Engineer: What surface does the binder cover on our target, the SAV-6107-like HEPN domain-containing protein from Corynebacterium?

Target: MSNVISATTRFNRVGGRRAEYLRRATVLLAEARARQSEGIYDAAVEEGYRAALRTAGALVADSPVSRKRRLPTSAWDQLALLDADGARWAARMSRYSRLRDRAMYAGGCPDADRVGAFLNEVGRFIDAAERREGVLPSAA

Starting minibinder: MSRADRERIRLEEALDRMDAEVASLRRRKARAGRKEARRIQRRIWRLIEFEFQVEFRYYRRQGRRQ

Predicted structure:
């Protein structure tokens, strides 16, 4: 029974868990931009970070990195193990985690320009993740 | 309803509960003084990261079954 034409094959054909994770990331980014437009910047950053986490998770989940005996706790450390491009994205996203850290200690939130820059970078991250594997638009 | 469907529903319910807790914490933060707001914000970040780990573990298990 190595050839499965069952629910497992159907799940793979319906877009897979990676594609669904990336679609969730897109929704979360849209929520982040809604909060940004409302001036609710801490929520905007929080939703954007949720989107970035799903994007990293989608890339790592089906890769050899996810099967490692000892997997780093940080999503960014996991992503950095994927390949050079993954390490580049992990470094970029790690810089934005310091924005989150300041909010944790000060109780404040980032300013509008920093939120915008972060959400734009998350958008580029999602786009890059979609281009890497079989979740590609067939028409441009 | 299959067992896989029940697992997915259970996951979605857990995510909904954690999202509701984040929303509740945000409301408390808005009324809190500076020190308490910092404590609440740390809890919000921990919930966001924990929620991701719950989802990631679920997807890792599904990837292994393929």
């Amino acid at each position: 029974m190595s050839n499965v034409i069952s629910a497992t094959t159907r799940f793979n054909r319906v877009g897979g868990r990676r594609a669904e994770y990336l679609r969730r990331a897109t929704v979360l980014l849209a929520e982040a931009r809604a909060r940004q437009s409302e001036g609710i910047y801490d929520a905007a950053v929080e939703e954007g970070y949720r989107a970035a986490l799903r994007t990293a998770g989608a890339l790592v989940a089906d890769s050899p990195v996810s099967r490692k005996r000892r997997l780093p706790t940080s999503a960014w450390d996991q992503l950095a193990l994927l390949d050079a491009d993954g390490a580049r994205w992990a470094a970029r996203m790690s810089r934005y985690s310091r924005l989150r850290d300041r909010a944790m200690y000060a109780g404040g939130c980032p300013d509008a320009d920093r939120v915008g820059a972060f959400l734009n970078e998350v958008g580029r991250f999602i786009d890059a993740a979609e281009r890497r594997e079989g979740v590609l638009p067939s028409a441009a | 309803m299959s067992r896989a469907d029940r697992e997915r529903i259970r996951l979605e319910e857990a995510l909904d509960r954690m999202d509701a807790e984040v929303a509740s914490l945000r409301r408390r933060k808005a009324r809190a003084g500076r020190k308490e707001a910092r404590r609440i914000q740390r809890r919000i970040w921990r919930l966001i990261e924990f929620e991701f780990q719950v989802e990631f573990r679920y997807y890792r298990r599904q990837g292994r079954r393929q």

Analyst: A mostly helical face. Two binder helices cover the target's basic R17, R24, R50 and R54, its acidic D42, E46 and E47, and its nonpolar patch around L53, G57 and A75. All structures and binding effects here are computed, not measured.

Engineer: With the start as our working design, what do R34I, I44F and Q62K do?

Analyst: Binder R34 grazes target A106, I44 rests on target E46, and Q62 on target R17. The variant is a much poorer predicted binder. F44 still meets E46, but I34 and K62 lack steady partners, while binder I48 loses target E46 and binder F52 loses target R54. The bulkier ring may disturb nearby packing, though no change is isolated.

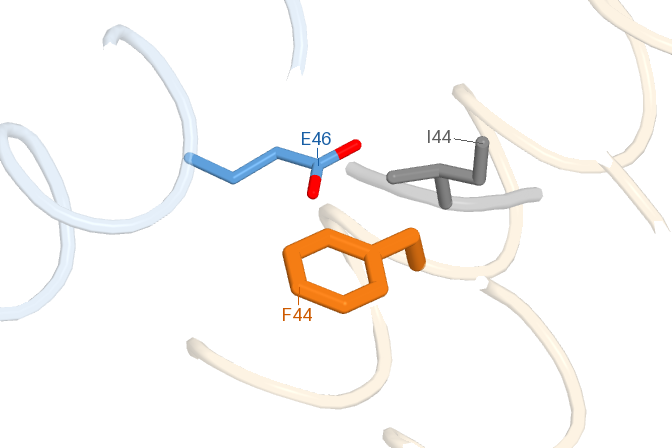
I44F beside target E46, with the old side chain gray, the new one orange and target residues blue. Here and below, any dashes link polar atoms that lie close in one sampled model; only those that persist from model to model count as bonds in the text.

Engineer: What about W45S, E51Q and G63A?

Analyst: W45 lies against target V45, E46, Y49 and R100, E51 forms a salt bridge with target R50, and G63 skims target R17. The modelled interaction gets weaker. S45 hydrogen-bonds to R100, Q51 to R50, and A63 has no lasting contact. Binder R42 gains target Y105, apparently too little compensation.

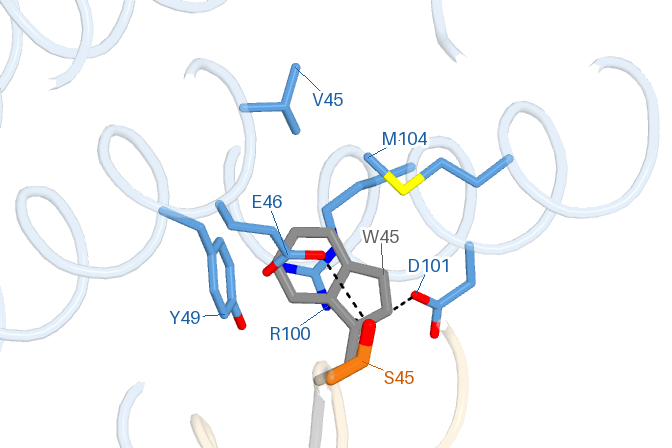
W45S with target V45, E46, Y49 and R100.

Engineer: And W45N alone?

Analyst: Removing that same tryptophan packing is predicted to be deleterious. N45 hydrogen-bonds to target D101, which in this setting probably cannot replace the broad ring.

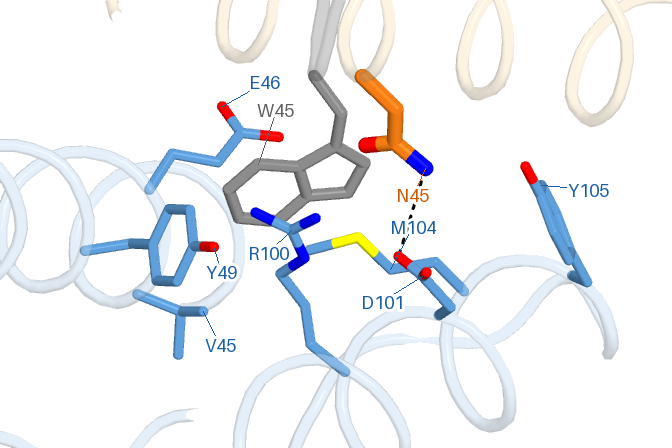
W45N with target Y49, R100 and D101.

Engineer: How do A37H, F52L and Q66L fare?

Analyst: A37 and Q66 have no steady partners, whereas F52 nestles among target Y21, L53, R54, G57 and A75. The changes are predicted to diminish binding greatly. The binder shifts, L52 keeps only L53, H37 brushes target D42, and L66 stays free. Leucine may underfill the patch.

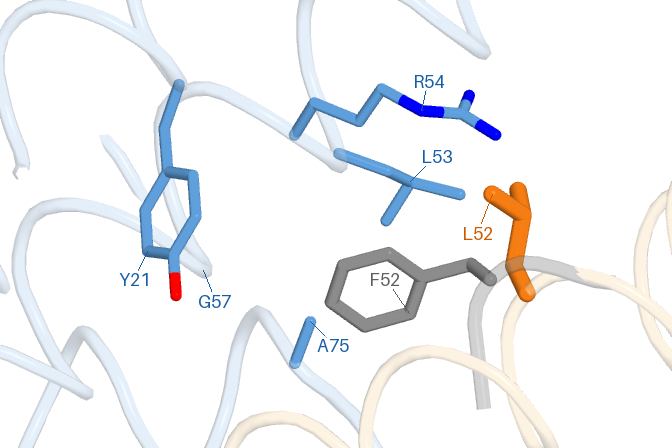
F52L with target Y21, L53, R54, G57 and A75.

Engineer: What of F52Y, F56R and Q62V?

Analyst: F52 occupies that patch, and Q62 meets target R17. F56 covers target V60, G57 and A61, with a backbone hydrogen bond to target Y21. The combination is predicted to be neutral and is not kept. Y52 retains target L53, G57 and A75, R56 reaches target L71, and V62 loses R17. Position 56 seems able to do without a ring.

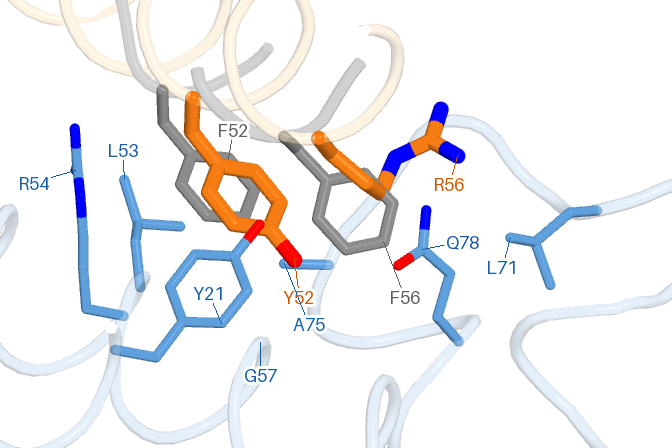
F52Y and F56R with target L53, G57, L71 and A75.

Engineer: And F52M by itself?

Analyst: Replacing the ring on the nonpolar patch gives a poorer predicted binder. M52 holds target Y21, L53 and R54 but misses G57 and A75, suggesting that shape matters as well as hydrophobicity.

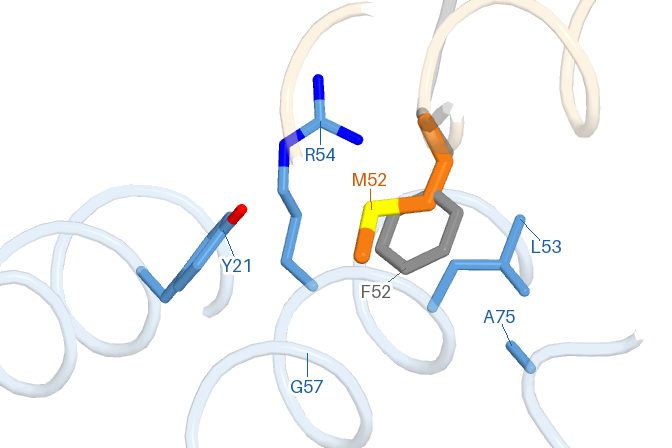
F52M with target Y21, L53, R54, G57 and A75.

Engineer: What happens with V22E, E55Q and Q62E?

Analyst: V22 lightly contacts target E46 and R50, E55 pairs with target R24 and R54, and Q62 leans on target R17. The modelled interaction gets far weaker. No reliable placement emerges, so new contacts cannot explain it, although neutralizing E55 plausibly costs its salt bridges.

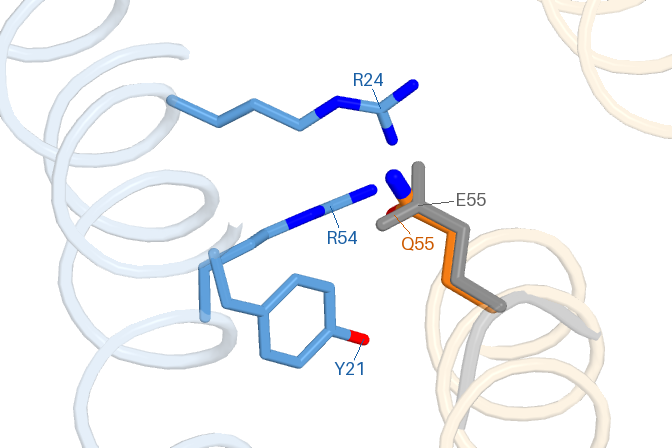
E55Q laid onto the working design's pose, with target Y21, R24 and R54.

Engineer: How about E12L, W45N and E51Q?

Analyst: E12 has no regular partner, W45 spans target V45, E46, Y49 and R100, and E51 pairs with target R50. This set is predicted to be strongly deleterious. L12 only skims target A7 and F11, and N45 target R100 and D101, while Q51 hydrogen-bonds to target R50 and R54. Losing ring and charge together may be responsible.

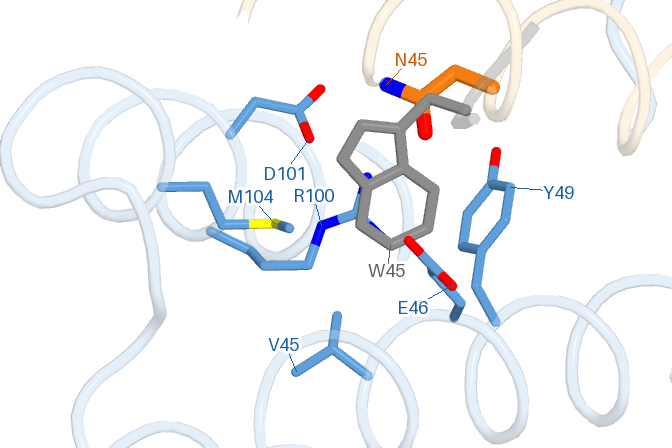
W45N with target V45, Y49, R100 and D101.

Engineer: What does F52D do?

Analyst: It replaces the ring lying over target L53, G57 and A75, and is predicted to diminish binding sharply. The binder's placement becomes uncertain. Burying a charge on nonpolar surface is probably costly.

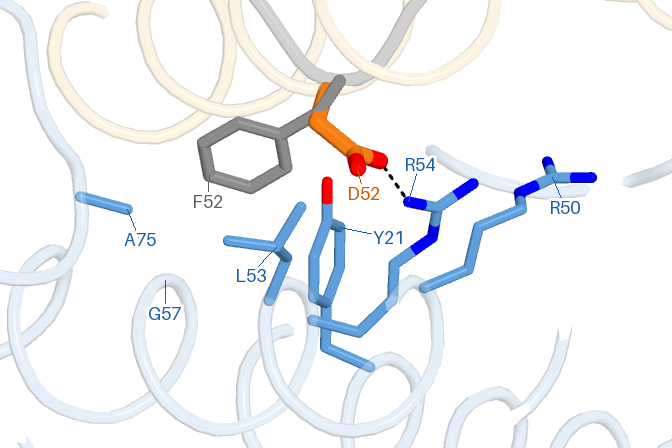
F52D with target L53, R54, G57 and A75.

Engineer: And Q53G, E55M and F56Y?

Analyst: Q53 hydrogen-bonds to the backbone of target T73, E55 bridges target R24 and R54, and F56 sits by target V60. This is a poorer predicted binder. The pose moves, leaving G53 unengaged, M55 on target R54 and Y56 on target L71. Binder F52 and Y59 lose target R54 and R17, respectively. Missing salt bridges and a helix-loosening glycine could both contribute.

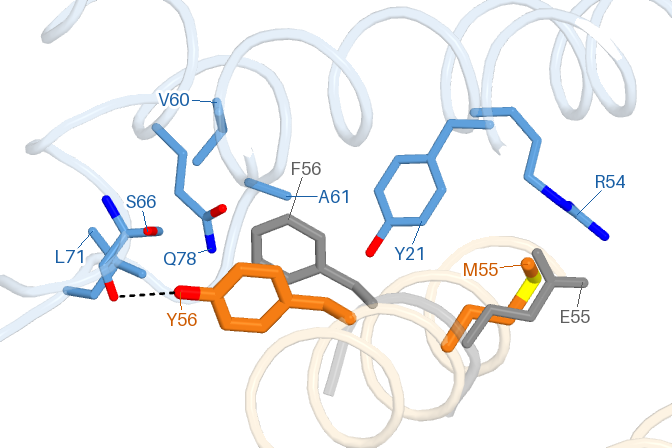
F56Y and E55M with target R54, V60 and L71.

Engineer: What about V22L?

Analyst: V22 only just reaches target E46 and R50. The change is predicted to be beneficial and enters the working design. L22 settles against R50, and binder F56 gains target L71 and Q78. The longer side chain likely closes a gap beside the arginine's hydrocarbon stem.

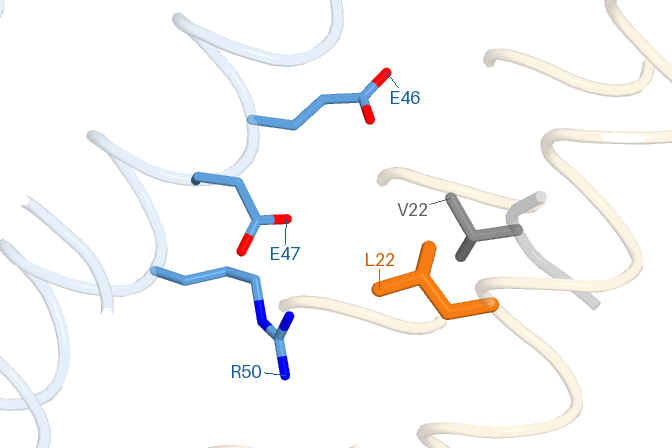
V22L with target E46, E47 and R50.

Engineer: On that background, what of I44V, F56Y and Q62H?

Analyst: I44 rests on target E46, F56 on target G57, V60, A61, L71 and Q78, and Q62 grazes target R17. The modelled interaction gets weaker. V44 scarcely reaches E46, and Y56 lies against just target Y21 and L71. H62 makes a backbone hydrogen bond with target R13, and binder E51 and E55 pair with target R10, but the lost packing seems to outweigh these gains.

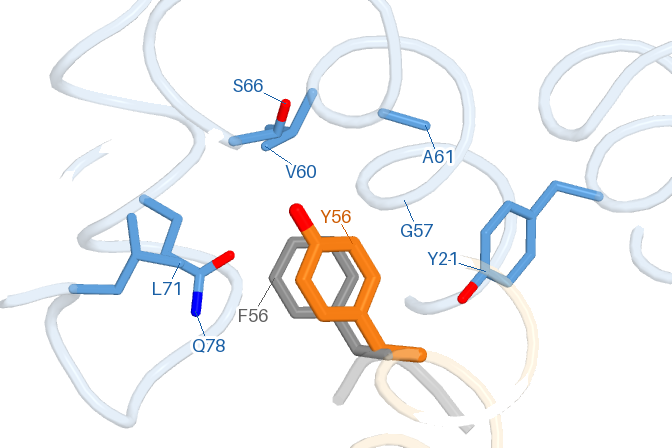
F56Y with target Y21, V60 and L71.

Engineer: And D19Q, I48W and Q53H?

Analyst: D19 bridges target R24 and R50, I48 lies against target E46 and R50, and Q53 bonds to the target's T73 backbone. The variant is a far poorer predicted binder, with no dependable pose. Crowding by tryptophan and loss of an acid are possible causes.

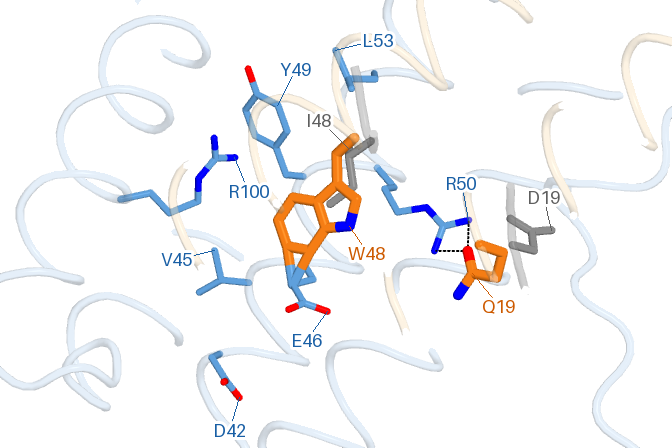
I48W and D19Q with target E46, Y49 and R50.

Engineer: How do W45N, F56Q and R64A fare?

Analyst: W45 covers target V45, E46, Y49, R100 and M104, F56 the target surface around V60 and L71, and R64 brushes target S66, R67 and K68. Together the changes are predicted to boost binding, and all are carried forward. N45 hydrogen-bonds to target R100 and Q56 to target Q78, while A64 is free. Binder I48 gains target Y49 and binder Y59 gains target E20, though binder Q53 loses its bond. Since W45N alone is predicted to hurt the starting design, its companions or L22 presumably offset or alter its effect.

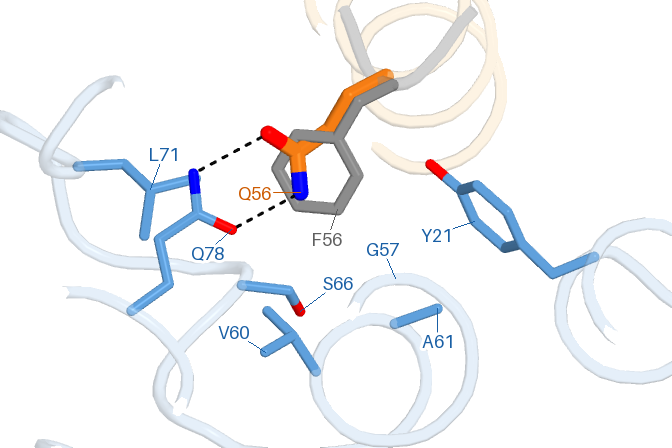
F56Q with target V60, L71 and Q78.

Engineer: What about A37R, I48P and F52Y?

Analyst: A37 skims target M104, I48 contacts target E46, Y49 and R50, and F52 fills its usual patch. The set is predicted to be highly deleterious. R37 is unengaged and P48 keeps only R50, although Y52 hydrogen-bonds to target Q78. Binder R8, L22 and K29 lose target E20, R50 and E46, respectively. Proline distorting the helix is the likeliest cause, since F52Y also appears in a neutral variant.

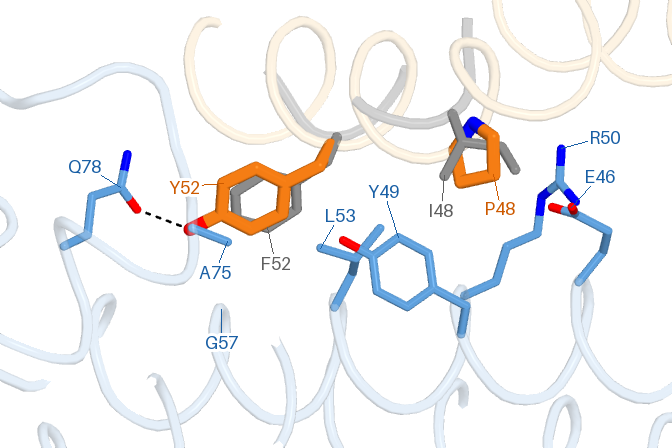
F52Y and I48P with target Y49, R50, L53 and Q78.

Engineer: And A23E, G63A and Q66E?

Analyst: A23 and Q66 make no steady contact, and G63 grazes target R17. The modelled interaction gets stronger, making this the working design. A63 now rests against R17, E66 forms a salt bridge with it, and E23 stays free. Engaging that arginine probably helps, though the changes cannot be credited separately.

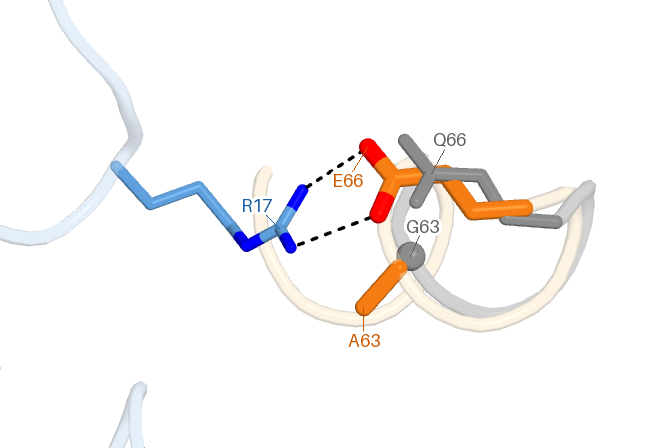
Q66E and G63A with target R17.

Engineer: Which design is best overall?

Analyst: The one carrying V22L, A23E, W45N, F56Q, G63A, R64A and Q66E. It is a far better predicted binder than the start, with a confidently modelled interface.

Final design: MSRADRERIRLEEALDRMDAELESLRRRKARAGRKEARRIQRRINRLIEFEFQVEQRYYRRQAARE

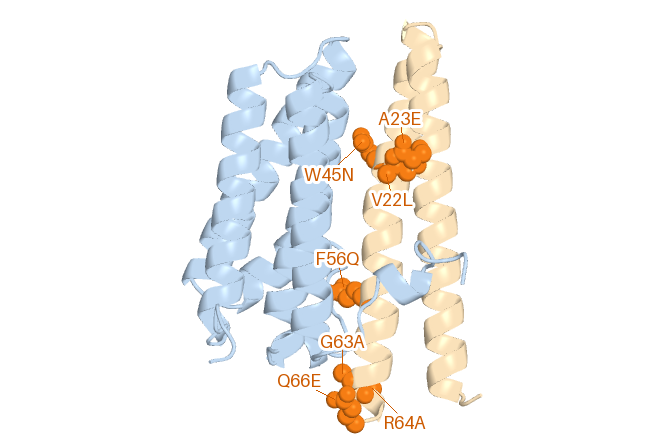
The final complex, with the target pale blue, the binder pale orange and side chains that differ from the start as orange spheres.

Engineer: So what does this target want from a binder?

Analyst: The predictions favor an aromatic ring at binder position 52 over target L53, G57 and A75, with medium aliphatic side chains, L22 and I48, against target R50. Around that core, the best design matches charges. Binder D19, E51 and E55 face the target's R24, R50 and R54 cluster, binder R26 and K29 face its acidic patch, and binder A63 and E66 engage target R17. Hydrogen-bonding amides suit binder positions 45 and 56, but that support comes only from a combined change.

The predictions disfavor nonaromatic residues at 52, especially aspartate, and removing W45 without compensation. Less certainly, because other changes accompany them, they also argue against proline or tryptophan at 48 and against neutralizing the acids that face the target's arginines.